Q: How does a binder grip a patch where greasy side chains sit among charges and exposed backbone? That is the problem on this CBS domain-containing protein from rosids.

The target sequence is: MVALRIEVLLGFNKSMLSPYLLPQVLPGNPIERIMLPLETVRPLSGSLELKKVVMRLYREPVVPIIDDWGSCIGLLHREDCCEMNAPLSTMMRSPPPCVTTTTSIGHVVDLVLKKKYKMVIVVKHNNLNGTTHGSRAVGVFTAE

The starting nanobody is: EVQLVESGGGLVQAGGSLRLSCVASGISLRGSINAWYRQPPGNERDWVATIDSRDTYYADSVKGRFTVSRDNAKNTLYLQMNSLEPEDTATYYCWDFRENIWGQGTLVTVSS

A model of the two together, with the target as the first chain:
């Protein structure tokens, strides 16, 4: 799966674009229709030292950071990296910006533009008998 | 435009010294991670030295002879090379981690 660029979503007009491309990205649809599953972006452990992952960050300017239990605890931006021997968690931005799987595409795009986020984490709430019981990261949306 | 420009290369006798400079424009080197690499004739690019916000790091082949430093006011990365050997002959490149950019390189030739 390939992340949709924000310019594509905003650049739609009355041009000759295919109708079957348009229905997938309607602003009213939930973000989970277009998000990247979290496992496909290969999050990095916050305990890794930057020196171990330099080549990874060469091509990926923002990477999700997870703890030892797989929970997403932040986002590492290449522009914030400053120490080769430091754990990634010391240079990440935390907490990560989050939306839910049911947040509309239109709301996510507006949030990204207003806050200038490069990546947003998509979470899913566990609901038992109408009560929210925790959440977990299941995907990402990237403006790049 | 973001750009790195190396200078200070040239011909030097074995045992001599050179100082390379890498001037950055369009970005600030303050707090970044910068490195020097070199490419010997007919060979792949090799890591030489790195400077980050806290420390400097060196390849085993240059430890004790080369020193990387940075002048944030001049936005310039340096490589001081002492006790040069013919095996140090290469094109030297500077690199910036945050923008993932390279300079064009400066040639160092060390003669016997």
């Amino acid at each position: 799966m390939v992340a949709l660029r924000i310019e594509v979503l905003l650049g739609f007009n009355k041009s000759m674009l295919s109708p079957y491309l348009l229905p997938q990205v309607l602003p009213g649809n939930p973000i989970e229709r277009i998000m990247l599953p979290l496992e496909t972006v290969r999050p990095l452990s916050g305990s890794l030292e930057l020196k171990k992952v330099v080549m990874r960050l060469y091509r990926e300017p923002v990477v999700p950071i997870i703890d030892d239990w797989g929970s997403c605890i932040g986002l590492l931006h290449r522009e914030d990296c400053c120490e080769m021997n430091a754990p990634l968690s010391t240079m990440m931005r935390s907490p990560p910006p989050c939306v839910t799987t049911t947040t509309s595409i239109g709301h996510v795009v507006d949030l990204v533009l207003k806050k200038k986020y490069k990546m947003v984490i998509v979470v899913k709430h566990n609901n038992l008998n109408g009560t929210t019981h925790g959440s977990r990261a299941v995907g990402v949306f990237t403006a790049e | 435009e973001v750009q790195l420009v190396e200078s200070g290369g040239g011909l030097v006798q074995a045992g001599g010294s050179l100082r390379l400079s890498c001037v950055a424009s369009g970005i600030s080197l303050r707090g970044s991670i910068n490195a020097w690499y070199r490419q010997p004739p007919g060979n792949e690019r090799d890591w030489v030295a790195t400077i980050d916000s806290r420390d400097t790091y060196y390849a085993d082949s240059v430890k004790g002879r080369f020193t990387v430093s940075r002048d944030n006011a001049k936005n310039t990365l340096y490589l001081q090379m002492n006790s040069l050997e013919p095996e140090d002959t290469a094109t030297y490149y500077c690199w910036d981690f945050r923008e993932n950019i390279w300079g064009q390189g400066t040639l160092v030739t060390v003669s016997s």

A: It has to cover nonpolar surface while giving polar groups partners. The target's site runs from helical residues, including Val54, Leu57, Tyr58, Arg78 and Glu79, to a loop spanning Cys81 to Asn85. Numbering is sequential along each chain, not by an antibody scheme. Every structure and outcome here is computed rather than measured.

Q: The first step is R98N in CDR3. The binder's Arg98 lies against target Glu79 and hydrogen-bonds to the backbone of Glu79 and Cys81, while its own backbone bonds to Arg78. Should I expect a boost in binding?

A: Yes, a boost is predicted, and R98N is carried forward. Asn98 keeps those contacts and adds a hydrogen bond to Arg78's backbone. Elsewhere on the binder, Phe97's backbone bonds to Arg78, Trp95 meets target Tyr58, and Glu99 nears the like-charged Glu79. The short, neutral amide probably lets CDR3 settle closer.

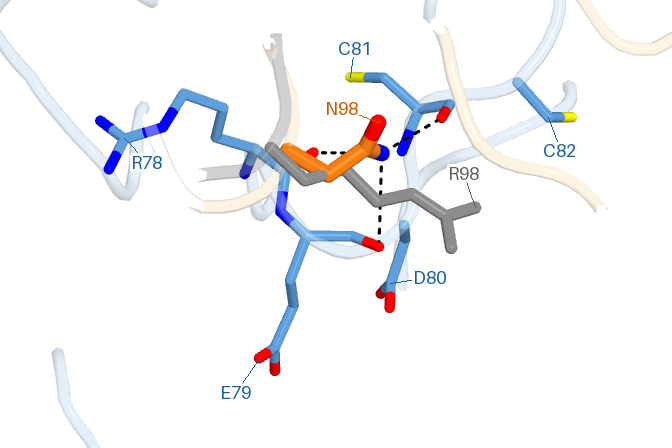
R98N, with the old side chain gray, the new one orange, and target Arg78 through Cys82 blue. In every panel, a dashed line is a polar contact in that particular model; the description keeps to bonds found in a majority of the models.

Q: In CDR2, Asp52 rests on target Glu83 and Met84 and hydrogen-bonds to Met84's backbone. Would D52G hurt the binder's grip?

A: Yes, predicted binding falls far below that of the best design so far. The variant cannot be placed reliably, so its contacts are unknown. Glycine may remove an anchor and loosen the loop too.

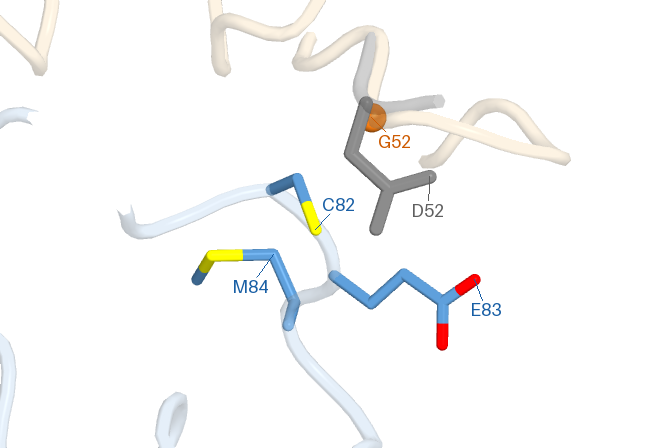
D52G laid onto the earlier design's pose, beside target Cys82, Glu83 and Met84.

Q: Tyr57, also in CDR2, leans on target Met84 and hydrogen-bonds to Asn85. If Y57Q were adopted, would it be worth keeping?

A: Not especially; modelled binding barely changes, and tyrosine stays. Gln57 only grazes Asn85, which suggests that the ring's contacts contribute little.

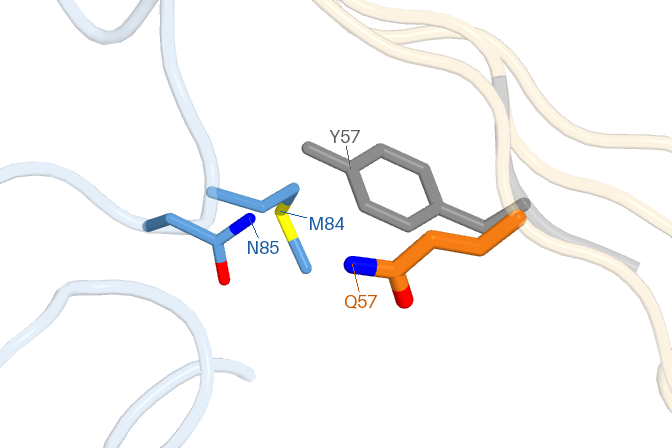
Y57Q near target Met84 and Asn85.

Q: Asp55 in CDR2 has no consistent contact with the target. Is D55N worth pursuing?

A: Yes, it is predicted to bind better and joins R98N in the best design so far. Asn55 merely brushes target Asn85, so contacts don't explain the gain. Shedding a negative charge near a target loop that carries Glu83 might help.

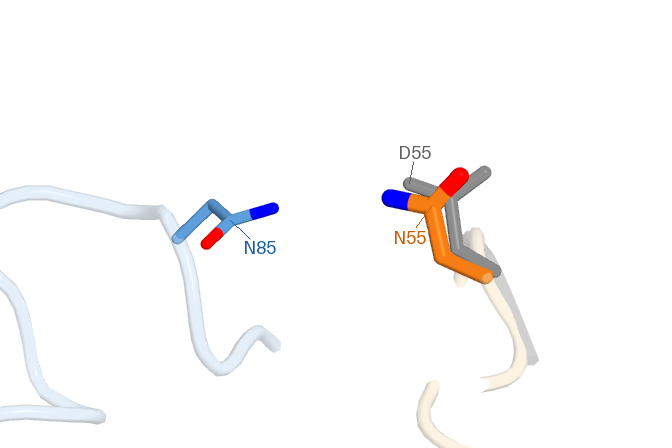
D55N beside target Asn85.

Q: This step pairs S53T with E99G. Ser53 in CDR2 sits against target Cys82 and bonds to its backbone through both main chain and side chain. Glu99 in CDR3 lies near target Glu79. Should I expect a boost?

A: No, expect essentially no change, and neither is kept. Thr53 reproduces serine's contacts, presumably because it retains a hydroxyl. Gly99 just skims target Arg78, and removing the like charge brings no evident benefit in this pair.

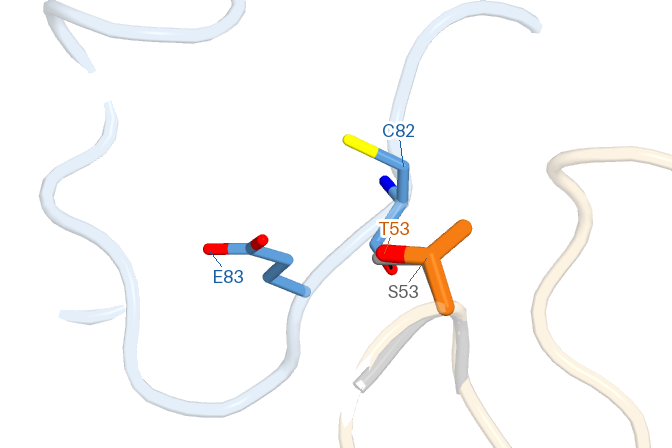
S53T with target Cys82 and Glu83.

Q: Asn100 in CDR3 presses on target Tyr58 and hydrogen-bonds to its backbone. Would N100T hurt the grip?

A: Yes, it is expected to weaken binding. Thr100 touches Tyr58 and Arg78, and binder Phe97 gains contact with Tyr58. However, the bond to Tyr58's backbone disappears, as does the one between Phe97's backbone and Arg78. Here the added packing apparently doesn't repay those losses.

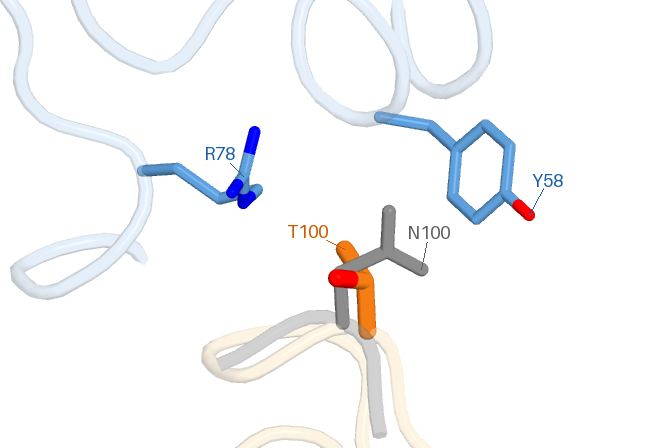
N100T with target Tyr58 and Arg78.

Q: What about S53T alone, at the binder serine that holds target Cys82? Would that be worth keeping?

A: Not especially; computed binding stays about level, so serine remains. Threonine again makes the same contacts, and its extra methyl seems harmless. Since the earlier pair is also level, E99G appears to matter little.

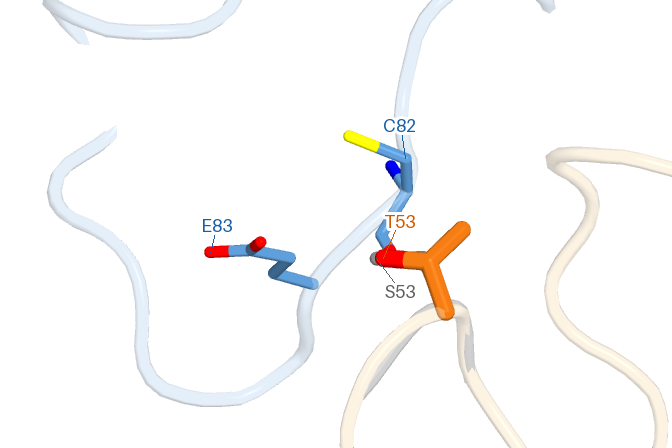
S53T alone, beside target Cys82 and Glu83.

Q: Now S53N comes with Y57M, changing the CDR2 residues that meet target Cys82 and target Met84 and Asn85, respectively. Is this variant worth pursuing?

A: No, it is predicted to bind worse. Asn53 keeps only the backbone-to-backbone bond with Cys82. Met57 touches Met84 without bonding to Asn85, and binder Asp52 no longer lies against Met84. The tolerance for Y57Q makes position 53 the likelier cause, but neither mutation is isolated.

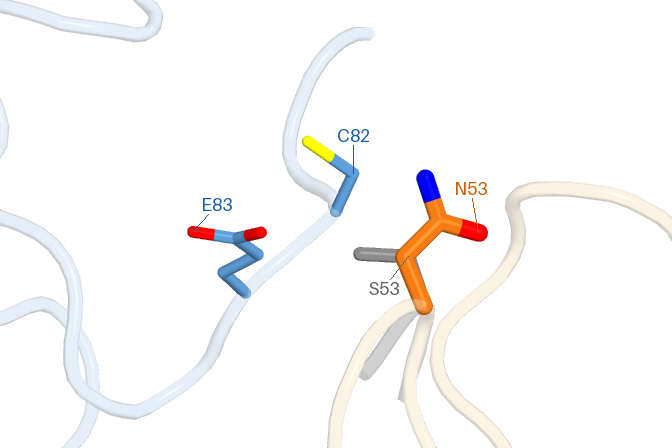
S53N next to target Cys82 and Glu83.

Q: Ile33 in CDR1 covers target Cys81, Cys82 and Met84. Phe97 in CDR3 nestles among target Val54, Leu57, Arg78 and Cys81. Should I expect I33L with F97Y to boost binding?

A: No, expect a steep decline. Leu33 reaches only Met84. Tyr97 gains a hydrogen bond to Val54's backbone but loses Leu57. Altered branching may spoil the fit over the cysteines, and a hydroxyl may suit the largely nonpolar pocket poorly, though their shares can't be separated.

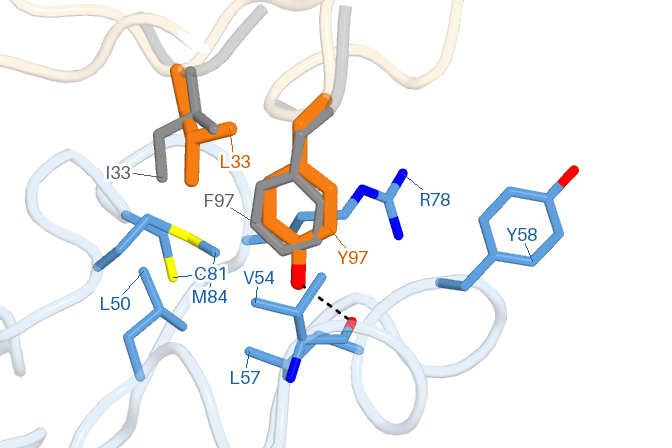
F97Y and I33L among target residues including Val54, Leu57, Arg78, Cys81 and Met84.

Q: E99G and N100T together replace the binder's glutamate near target Glu79 and its asparagine bonded to target Tyr58. Would they hurt the grip?

A: Yes, modelled binding weakens. Gly99 makes no lasting contact, Thr100 meets Tyr58 and Arg78, and Phe97 picks up Tyr58. The bond to Tyr58 goes, and the backbones of binder Phe97 and Asn98 lose their bonds to Arg78. This resembles N100T alone, so glycine seems to offer no rescue.

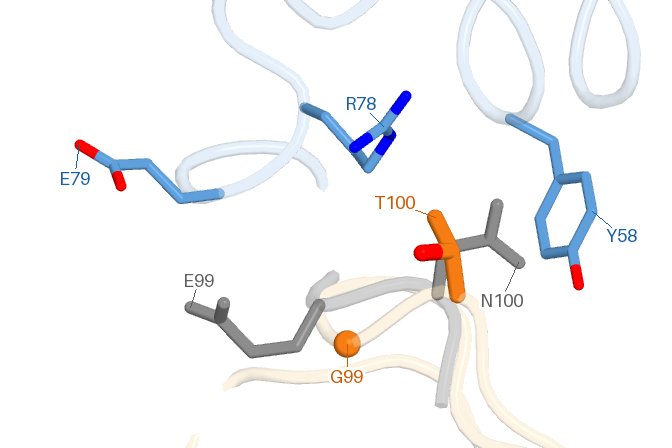
N100T and E99G with target Tyr58, Arg78 and Glu79.

Q: N100Q keeps the binder's amide that bonds to target Tyr58, but lengthens the side chain by a carbon. If adopted, would it be worth keeping?

A: No, predicted binding declines sharply, and no dependable bound arrangement emerges. The longer side chain may overshoot its backbone partner or crowd its neighbours.

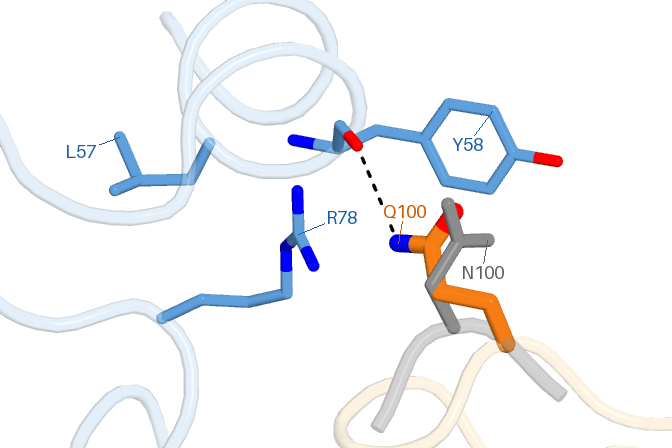
N100Q near target Leu57, Tyr58 and Arg78.

Q: N100H puts a polar ring in place of that same asparagine against target Tyr58. Is it worth pursuing?

A: No, it is computed to bind much worse. Its position on the target is too uncertain to read contacts from. As with glutamine, extra bulk is a plausible cause.

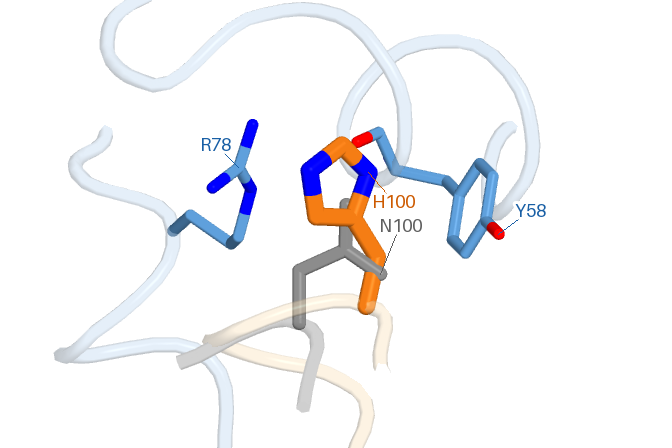
N100H near target Tyr58 and Arg78.

Q: This step combines I33W, at the binder's contact with target Cys81, Cys82 and Met84, and N100I, at its contact with Tyr58. Should I expect a boost?

A: No, expect a large drop, with no trustworthy placement of the binder. Tryptophan may be too big for isoleucine's space, while Ile100 has no side-chain group for hydrogen bonding. Either or both could be responsible.

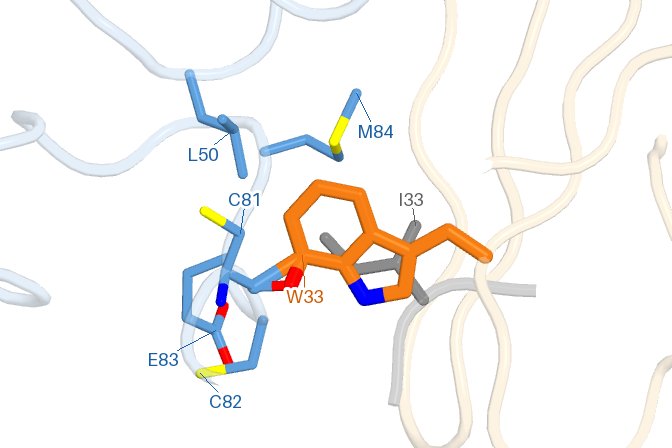
I33W with target Leu50 and Cys81 through Met84.

Q: Gly31 in CDR1 lightly brushes target Cys81 and Cys82, while binder Tyr57 rests on Met84 and bonds to Asn85. Would G31R with Y57F hurt the grip?

A: No, binding is predicted to hold steady, though the pair isn't kept. Arg31 stays just as peripheral, and Phe57 lies against Met84 and Asn85 without the hydrogen bond. Both positions look permissive, unless opposing effects cancel.

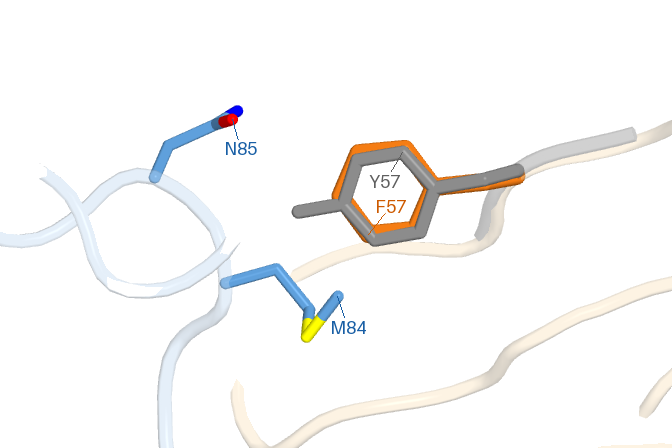
Y57F beside target Met84 and Asn85.

Q: In CDR3, Trp95 and Asn100 both touch target Tyr58, the asparagine also bonding to its backbone. If W95M and N100T were adopted together, would they be worth keeping?

A: Yes, predicted binding improves, and both join R98N and D55N. Met95 has no steady hold on the target. Thr100 sits against Tyr58 and Arg78, while binder Phe97 gains Tyr58 and loses its backbone bond to Arg78.

N100T alone shows those same shifts yet fares worse, so W95M makes the difference when threonine is present. The contacts don't show why; perhaps removing the bulky ring lets CDR3 fit more comfortably around Tyr58. What W95M does alone is unknown.

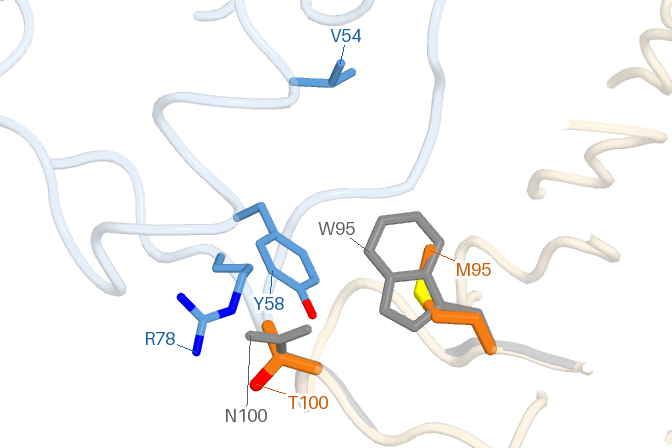
N100T and W95M around target Val54, Tyr58 and Arg78.

Q: In this design, binder Tyr57 rests on target Met84, and Asn98 bonds to target Arg78, Glu79 and Cys81. Is Y57H with N98R worth pursuing?

A: No, it is expected to bind worse. His57 still touches Met84. Arg98 keeps Glu79 and Cys81 but loses the bonds to Arg78, and binder Glu99 is no longer close to Glu79. The first step points to the restored arginine as the cause, although histidine may contribute.

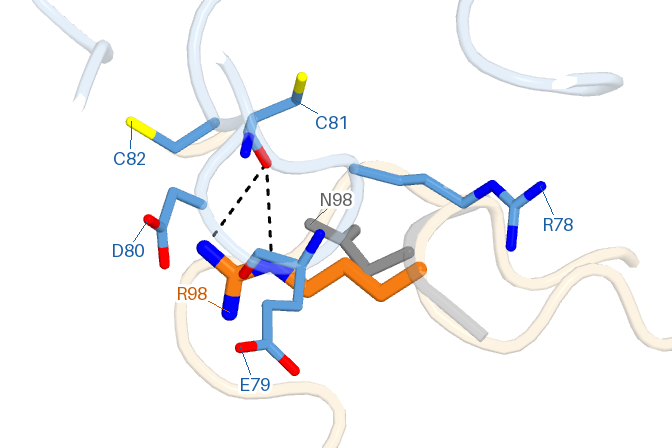
N98R alongside target Arg78 through Cys82.

Q: N98W with E99H replaces that same bonded asparagine and the binder's glutamate near target Glu79. Should I expect a boost?

A: No, expect a decline. Trp98 lies on Glu79 and bonds to the backbone of Arg78 and Cys81, but loses the bond to Glu79 and its own backbone's bond to Arg78. His99 finds no regular partner, while binder Tyr57 gains contact with target Asn85. The thinner hydrogen-bond network may be responsible, but the pair leaves that open.

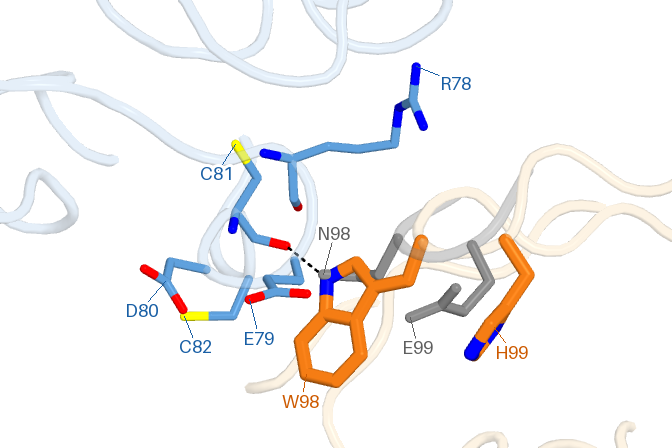
N98W and E99H alongside target Arg78 through Cys82.

Q: Which design comes out best overall?

A: The one carrying D55N, W95M, R98N and N100T. It is predicted to bind far better than the start, with a confidently modelled interface. There, binder Arg54 also forms a salt bridge with target Glu83, and framework Trp102 hydrogen-bonds to target Tyr58.

Its sequence is: EVQLVESGGGLVQAGGSLRLSCVASGISLRGSINAWYRQPPGNERDWVATIDSRNTYYADSVKGRFTVSRDNAKNTLYLQMNSLEPEDTATYYCMDFNETIWGQGTLVTVSS

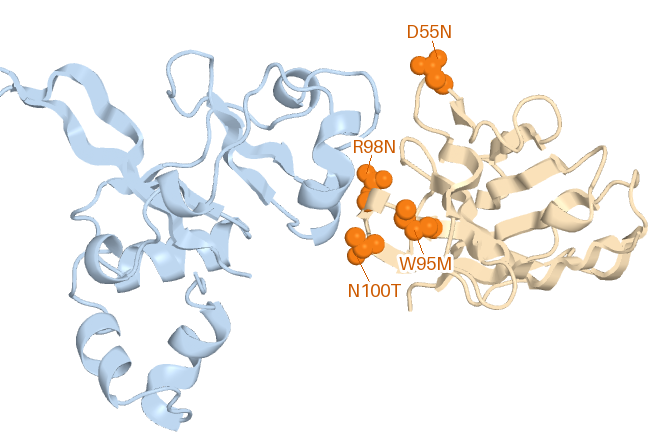
The final complex, with the target pale blue, the binder pale orange, and side chains that differ from the start as orange spheres.

Q: So what does this target want from a binder?

A: The predictions favor closely fitted nonpolar side chains alongside compact polar ones that reach the target's backbone. The binder's Ile33 covers the target's cysteines and Met84, and Phe97 fits against Val54, Leu57 and Tyr58. Aspartate at binder position 52, serine or threonine at 53 and asparagine at 98 supply hydrogen bonds to that backbone. Neutral asparagine is preferred to aspartate at 55, and threonine at 100 is favored with Met95 but not with Trp95.

Binder positions 31, 57 and 99 appear more forgiving. The predictions argue against glycine at 52 and glutamine or histidine at 100, and prefer asparagine to arginine at 98. Paired mutations also suggest avoiding tryptophan at 98, asparagine at 53, and even modest reshaping of Ile33 and Phe97 together.